Mutations in an antibody Fv modelled against an LprI domain protein

The target was a lysozyme inhibitor LprI N-terminal domain-containing protein from Erwiniaceae.

Target sequence: MDPKIVKKEADTDMTQQSVKANLQQEMLDRCEKELDALKTVSPENYRSRMTAFSELMAAANQYATIRNEMDERTTSTVDALYQYRTSRICAGISWILLKALSENGEGHR

Starting Fv, with its heavy chain (HC) and light chain (LC) each numbered sequentially: VH: QVQLVQSGAEVKKPGASVKVSCKAFGYTFTDHYMHWVRQAPGQGLEWVGWILPHSDLTRYAQKFQGRVTMTRDTSISTAYMELSRLRSDDTAVYYCARNPVVSPFGTFDYWGQGTMVTVSS VL: DIQMTQSPSSVSASVGDRVTIACQASQSISNRLNWYQQRPGKAPQLLIYKASTLESGVPSRFSGSGSGTDFTLTINSLQPEDFATYYCQQGNYFSTTFGGGTKLEIK

Predicted structure:
């Protein structure tokens, strides 16, 4: 096996994992900022979404502390579950914010 | 002007419980996390947990699980931390600290003045 | 839990000096690193959040840098009021971890 080829494949995998991790962090950062924006734009939606988001993030962060002690098949499934639930909550927050800002921009209030 | 005002110093015997209060002024109490942090004499800062006053959702540091209860009364904008089965190594100043809006989480921009809890036989 | 290691544990310096304090996380925390100043007998006060953003009202002689696992607080041209203990801190929705502190003393 050519050492150069093996090194290139390993470097590619590390780069892809780094890019994926950064994209997840960017989505979470945006989600948090959009949730904060709901505080002024739609306070009741803010309170309910803040609670749901906090519950999910606390559970996901707890899972992260024990993940390395678990079997890969189990962590593969649980990772996917938390990624899905996080994306759903954050998409919902973005949608509510967009809807509220669109209604405010119509000027009938 | 954001301000957090805590209850006065307490002296307790081992095995007792203590309940410290933290009254919030100058912001919407229900919309921000409230954290509790303690500091033993001459030692560093140690996180105890947080409460989200709107929903009563809580998270406690593992070390305190089963001994600490965080509650609030939203009608008077007050958070509480109760620590049970006190030991001498629970002697510390207990602070409440506000986490500003969700982002950035874990940042404590305003702190209470601290409540000294002394546990001695 | 994420362990936070500060160094040095204490430092002696004179008014006008430049001081740096290091903080290392046991795993990457991106830029989610805060710095606090605590004067004797007082509650901690936020200095810097997100590794490098100064809190409102904090003098510009304070600066923070770093990301990932290695972070630095720098104080340029020390003033008498800067002699205090400094803590780094990370926090997520599950837990919060403080460094052991760095006591800055007058020489």
């Amino acid at each position: 096996m050519d050492p150069k080829i093996v090194k290139k494949e390993a470097d590619t995998d590390m780069t892809q994992q780094s890019v994926k991790a950064n994209l997840q962090q960017e989505m979470l950062d945006r989600c948090e900022k959009e949730l904060d924006a709901l505080k002024t734009v739609s306070p009741e939606n803010y309170r309910s979404r803040m609670t749901a988001f906090s519950e999910l993030m606390a559970a996901a962060n707890q899972y992260a502390t024990i993940r390395n002690e678990m079997d890969e098949r189990t962590t593969s499934t649980v990772d996917a579950l938390y990624q899905y639930r996080t994306s759903r909550i954050c998409a919902g927050i973005s949608w509510i914010l967009l809807k509220a800002l669109s209604e405010n921009g119509e000027g009938h209030r | 002007q954001v301000q957090l005002v805590q209850s006065g110093a307490e002296v307790k015997k081992p095995g007792a419980s203590v309940k410290v209060s933290c009254k919030a002024f100058g912001y919407t109490f229900t919309d921000h996390y409230m954290h509790w942090v303690r500091q033993a004499p001459g030692q560093g800062l140690e996180w105890v947990g947080w409460i989200l006053p709107h929903s009563d959702l809580t998270r406690y540091a593992q070390k305190f699980q089963g001994r600490v209860t965080m509650t609030r009364d939203t009608s008077i904008s007050t958070a509480y931390m109760e620590l049970s089965r006190l030991r001498s190594d629970d002697t510390a100043v207990y602070y409440c600290a506000r986490n500003p809006v969700v982002s950035p989480f874990g940042t404590f921009d305003y702190w209470g003045q601290g409540t000294m809890v002394t546990v001695s036989s | 839990d994420i362990q936070m290691t500060q160094s040095p544990s204490s430092v002696s310096a004179s008014v006008g000096d430049r001081v740096t304090i290091a903080c290392q996380a046991s795993q990457s925390i991106s830029n989610r690193l805060n710095w606090y100043q605590q004067r004797p007998g007082k509650a901690p006060q936020l200095l810097i959040y997100k590794a490098s953003t100064l809190e409102s009202g904090v003098p510009s002689r304070f600066s923070g840098s770093g990301s990932g696992t290695d972070f630095t607080l720098t104080i340029n041209s020390l003033q008498p009021e800067d002699f205090a203990t400094y803590y780094c801190q990370q926090g997520n929705y599950f837990s919060t971890t403080f460094g052991g502190g760095t006591k800055l003393e007058i020489k």

Every structure and outcome here was computed, and no binding was tested by experiment.

Step 1, HC S55H in CDR-H2, was strongly disfavored by the calculation. Ser55 had made no consistent contact with the target, yet with histidine there the Fv could not be placed reliably. Lost contacts did not explain this, though the ring may have needed more room than the site offered.

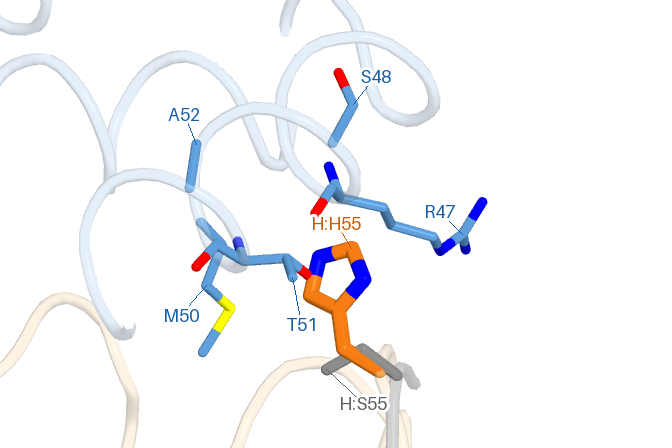
HC S55H overlaid on the baseline pose near target Arg47, Met50 and Thr51, with the old side chain in gray, the new one in orange and target residues in blue. In every panel, a dashed line is a polar contact in that particular model; some don't hold up in repeat predictions, and the text doesn't count them.

Step 2 combined HC T28D, Y33K and W50I, and the calculation heavily disfavored the set. In CDR-H1, Thr28 had grazed target Arg47 and Tyr33 had grazed target Ser54, while Trp50 in CDR-H2 had rested on target Ala58. The variant had no dependable pose. Removing two aromatic rings was a plausible cause, but no mutation was tested separately.

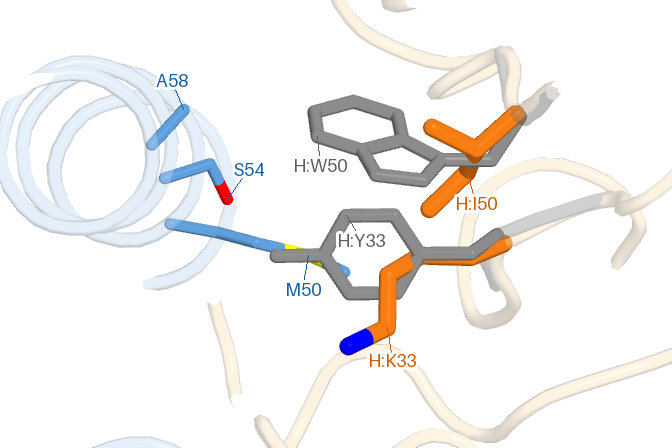
HC Y33K and W50I overlaid on the baseline pose, beside target Met50, Ser54 and Ala58.

In step 3, LC R32S was disfavored by a wide margin. This CDR-L1 arginine had formed salt bridges with target Asp29 and Glu32, and without it no convincing complex emerged. Serine is short and neutral, so the result suggested that this acidic patch needed a long, positively charged partner.

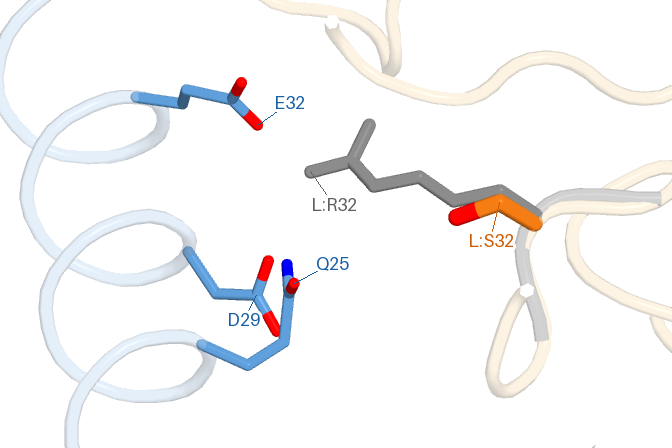
LC R32S overlaid on the baseline pose, with target Gln25, Asp29 and Glu32.

Step 4 introduced LC K50Y, Y93Q and F94S, which together were strongly disfavored. Lys50 in CDR-L2 and Phe94 in CDR-L3 had only brushed target Lys33 and Asn61, respectively. LC Tyr93 had done more, hydrogen bonding to target Glu32, lying against Phe53 and Met57, and reaching Asn61 through a backbone hydrogen bond. The variant's placement was uncertain, and the loss could not be assigned to one mutation.

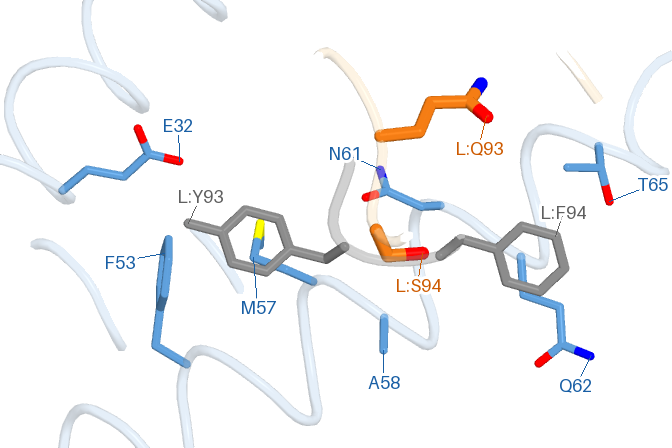
LC Y93Q and F94S overlaid on the baseline pose, near target Glu32, Phe53, Met57 and Asn61.

The calculation disfavored step 5, LC F94Y. Where phenylalanine had skimmed target Asn61, tyrosine made a backbone hydrogen bond to it and packed against target Ala60. However, HC Val102 and Ser103 in CDR-H3 lost their packing on target Glu32, which may have outweighed the local gain.

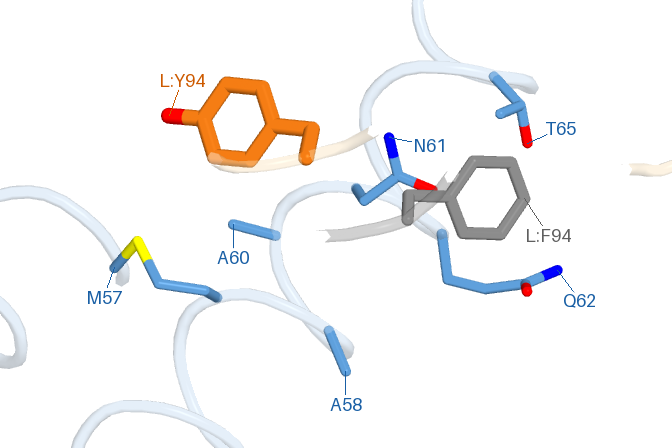
LC F94Y beside target Met57, Ala60 and Asn61.

Step 6, HC H54Y in CDR-H2, was strongly favored by the calculation. Histidine had made only glancing contact with target Thr51. Tyrosine hydrogen bonded to target Glu44 and lay against Arg47, and HC Leu52 gained packing on target Thr51. The longer aromatic side chain probably suited this spot by offering a flat face to the arginine and a hydroxyl to the carboxylate. This variant replaced the starting Fv as the baseline.

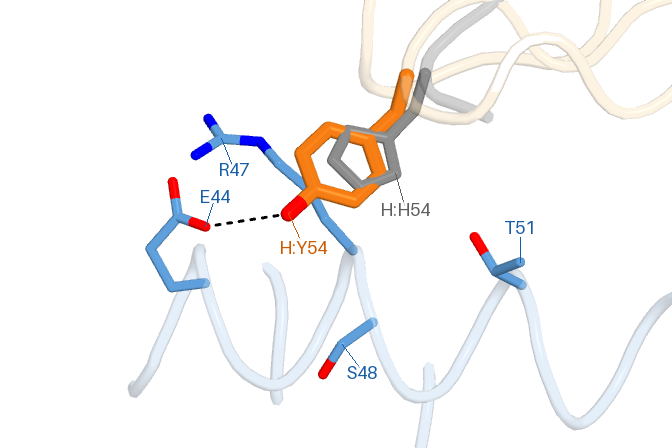
HC H54Y with target Glu44, Arg47, Ser48 and Thr51.

Step 7 made HC D31S, HC Y54I and LC R32G, and was heavily disfavored against the new baseline. Asp31 in CDR-H1 had held a salt bridge with target Arg47, packed against Lys39 and Tyr46, and made a backbone hydrogen bond to Tyr46. The mutations removed its charge, the HC Tyr54 ring and the LC charge facing target Asp29 and Glu32, and no reliable pose remained. Given step 3, losing LC Arg32 might have been enough.

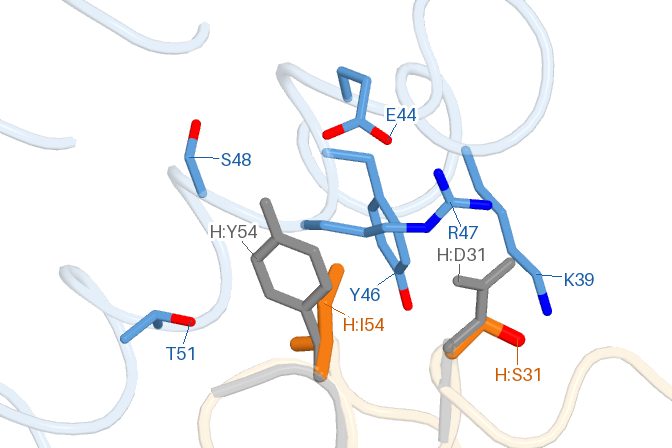
HC Y54I and D31S overlaid on the baseline pose, near target Lys39, Glu44, Tyr46 and Arg47.

Step 8 made HC T30I, Y33H and V101A, and the calculation favored them. In CDR-H1, Ile30 packed against target Arg47, which threonine had hardly reached. His33 kept the tyrosine's packing on target Met50 and its hydrogen bond to Ser54, but no longer packed on that serine. In CDR-H3, Val101 had rested on target Asp36, whereas Ala101 only grazed Glu32.

The pose also shifted. HC Val102 traded a backbone hydrogen bond to target Asp36 for packing, HC Ser103 traded packing on target Glu32 for a hydrogen bond, and HC Pro104 settled against target Phe53. HC Tyr54 lost its hydrogen bond to target Glu44, suggesting that this bond was dispensable. The gain could not be divided among the three mutations, and all entered the baseline.

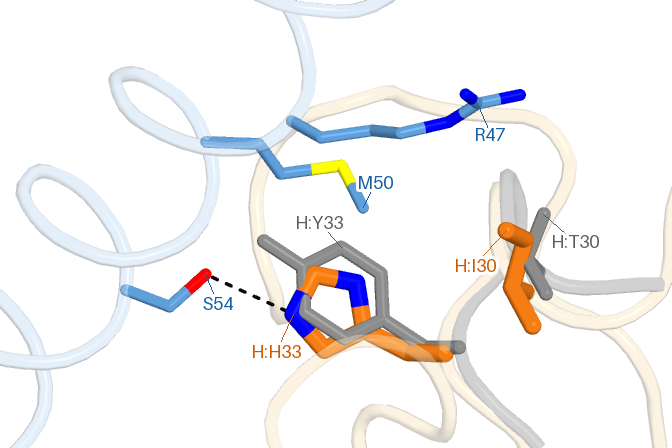
HC Y33H and T30I with target Arg47, Met50 and Ser54.

In step 9, HC D31E, L57V and V102Q were strongly disfavored. Asp31 had paired with target Arg47, Leu57 in CDR-H2 had covered target Ser54 and Glu55, and Val102 had nestled among target Glu32, Leu35, Asp36 and Tyr46. The variant could not be positioned with confidence. A longer acid, a shorter hydrophobe or a polar amide in the valine's place could each have spoiled the fit.

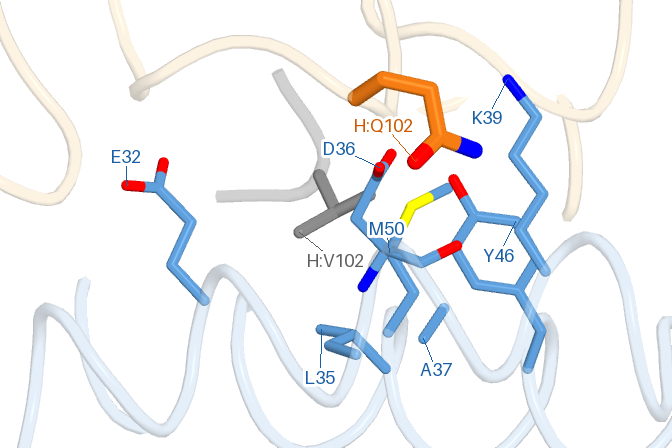
HC V102Q overlaid on the baseline pose, among target Glu32, Leu35, Asp36 and Tyr46.

Step 10, HC L52I in CDR-H2, was sharply disfavored. Leucine had contacted target Met50 and Thr51, but isoleucine kept only Thr51. The hydrogen bonds from HC Ser55 to target Thr51 and from HC Ser103 to target Glu32 disappeared, as did the packing of HC Leu57 on target Ser54. Because these side chains are isomers, shape was the likely cause: isoleucine branches closer to the backbone.

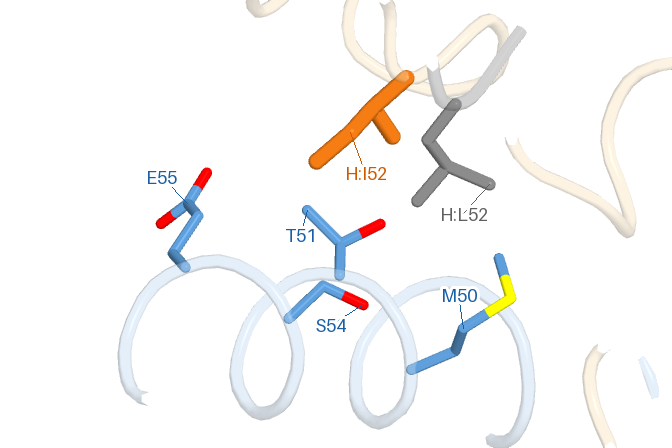
HC L52I beside target Met50, Thr51, Ser54 and Glu55.

Step 11 joined HC H33V with LC Y93P and F94R, a combination the calculation strongly disfavored. Val33 lost the histidine's hold on target Met50 and Ser54. LC Tyr93 had been engaging target Leu28, Asp29, Glu32 and Phe53, whereas proline met only Met57. LC Arg94 replaced the phenylalanine's packing with a backbone hydrogen bond to target Asn61. HC Pro104 also came away from target Ser54 and Met57. New contacts elsewhere with target Asp29 and Glu32 evidently did not compensate.

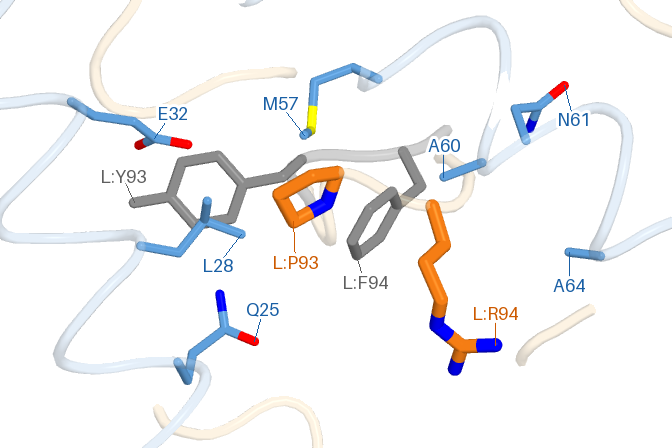
LC Y93P and F94R with target Leu28, Glu32, Met57 and Asn61.

In step 12, HC D31F was disfavored by a large margin. Phenylalanine preserved the packing on target Lys39 and Tyr46 and the backbone hydrogen bond to Tyr46, but replaced the salt bridge to Arg47 with simple packing. HC His32 and Ser55 lost their hydrogen bonds to target Lys39 and Thr51, respectively. Although the LC gained contacts with target Asp29 and Asn61, the negative charge at HC position 31 appeared to matter more.

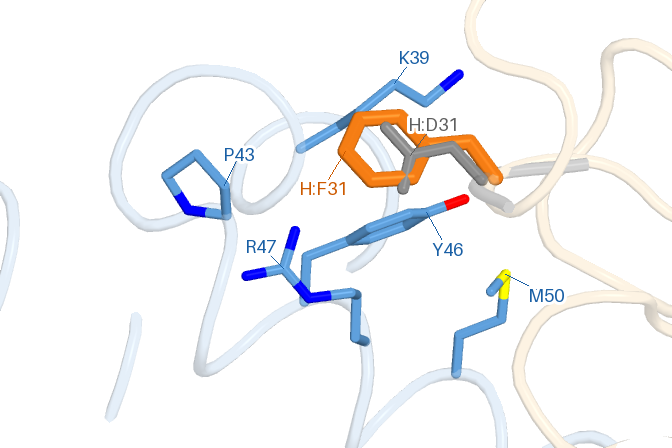
HC D31F beside target Lys39, Tyr46 and Arg47.

Step 13, LC Y93A, left the calculation essentially indifferent. Tyrosine had hydrogen bonded to target Asp29 and Glu32 and to the backbone of Leu28 and Asp29, while packing against Leu28, Glu32 and Phe53. Alanine only brushed the target, and HC Ser103 lost its hydrogen bond to target Glu32. Other changes may have offset this: HC Arg59 hydrogen bonded to target Asn61, HC Val102 reached target Met50, and LC Arg32 regained its salt bridge with target Asp29. Tyr93 stayed in the baseline, although its contacts had seemingly overstated its importance.

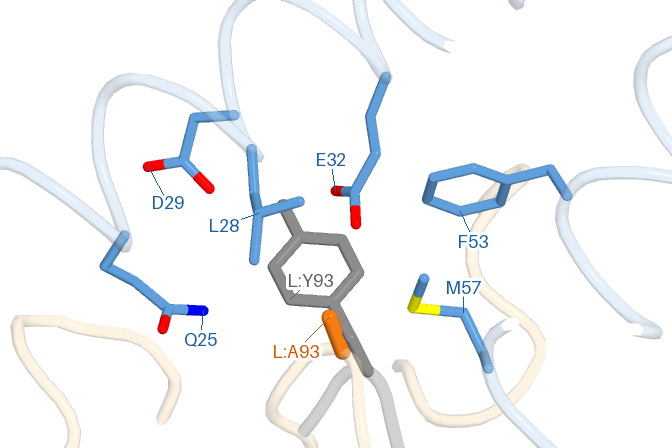
LC Y93A with target Leu28, Asp29, Glu32, Phe53 and Met57.

Step 14 was HC S55L, which the calculation heavily disfavored. In this baseline Ser55 both packed against target Thr51 and hydrogen bonded to it. Leucine kept only the packing, the pose moved, and HC Leu52 lost its own packing on that threonine. Together with step 1, this suggested that the position had room only for a small side chain.

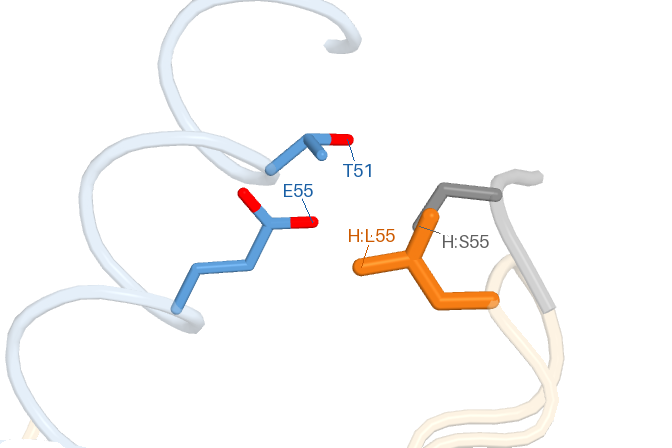
HC S55L beside target Thr51 and Glu55.

Step 15 was LC F94S, which the calculation favored. Serine gave up the ring's packing on target Leu28, Met57 and Ala60 and made a backbone hydrogen bond to Asn61. HC Trp50 gained packing on target Ala58, and HC Arg59 packed against and hydrogen bonded to target Asn61. Tyrosine and arginine at LC position 94 had made the same backbone bond in disfavored variants, so the benefit more likely came from a small residue letting the HC approach. The mutation was kept. It had also appeared in step 4, but on an earlier baseline and alongside other mutations.

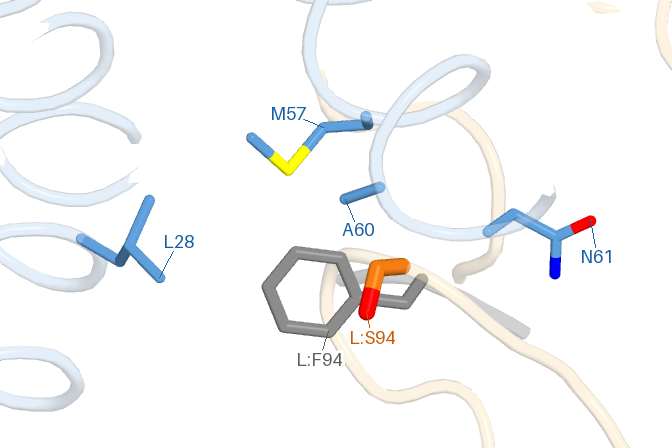
LC F94S with target Leu28, Met57, Ala60 and Asn61.

The best design overall came from step 15 and carried HC T30I, Y33H, H54Y and V101A with LC F94S. The calculation strongly favored it over the starting Fv, and its interface was predicted with confidence.

Final sequences: VH: QVQLVQSGAEVKKPGASVKVSCKAFGYTFIDHHMHWVRQAPGQGLEWVGWILPYSDLTRYAQKFQGRVTMTRDTSISTAYMELSRLRSDDTAVYYCARNPAVSPFGTFDYWGQGTMVTVSS VL: DIQMTQSPSSVSASVGDRVTIACQASQSISNRLNWYQQRPGKAPQLLIYKASTLESGVPSRFSGSGSGTDFTLTINSLQPEDFATYYCQQGNYSSTTFGGGTKLEIK

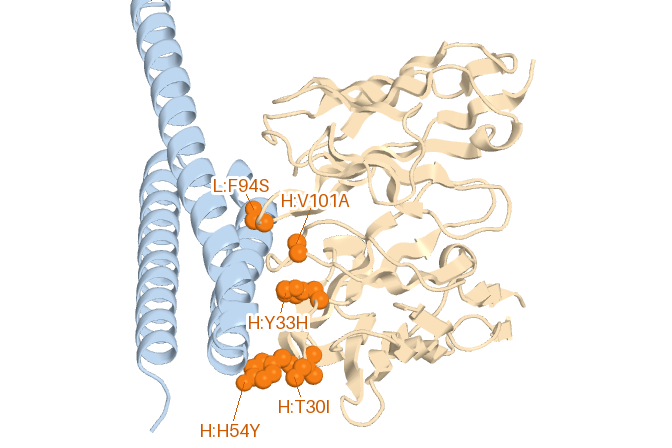
The whole final complex, with the target in pale blue, the binder in pale orange and side chains that differ from the start as orange spheres.

The predictions favored a binder that matched the charges on this helical surface, with aspartate at HC 31 facing target Arg47 and arginine at LC 32 facing target Glu32. They also favored packing around target Arg47, most clearly from tyrosine at HC 54. Isoleucine at HC 30 added to that packing and histidine at HC 33 met target Met50 and Ser54, though both were favored only as part of a group.

Around target Met50 and Thr51, the predictions preferred the shape of leucine at HC 52 and a small, hydrogen-bonding serine at HC 55. HC Val102, Pro104 and Phe105 supplied nonpolar contact with target Leu35, Tyr46, Phe53 and Met57, but none was varied alone. Near target Ala58 and Asn61, the favored arrangement was a small serine at LC 94 together with HC Trp50 and Arg59, while LC 93 tolerated alanine. By these predictions, the changes to avoid were removing the charge at HC 31 or LC 32, adding bulk at HC 55, and substituting isoleucine at HC 52.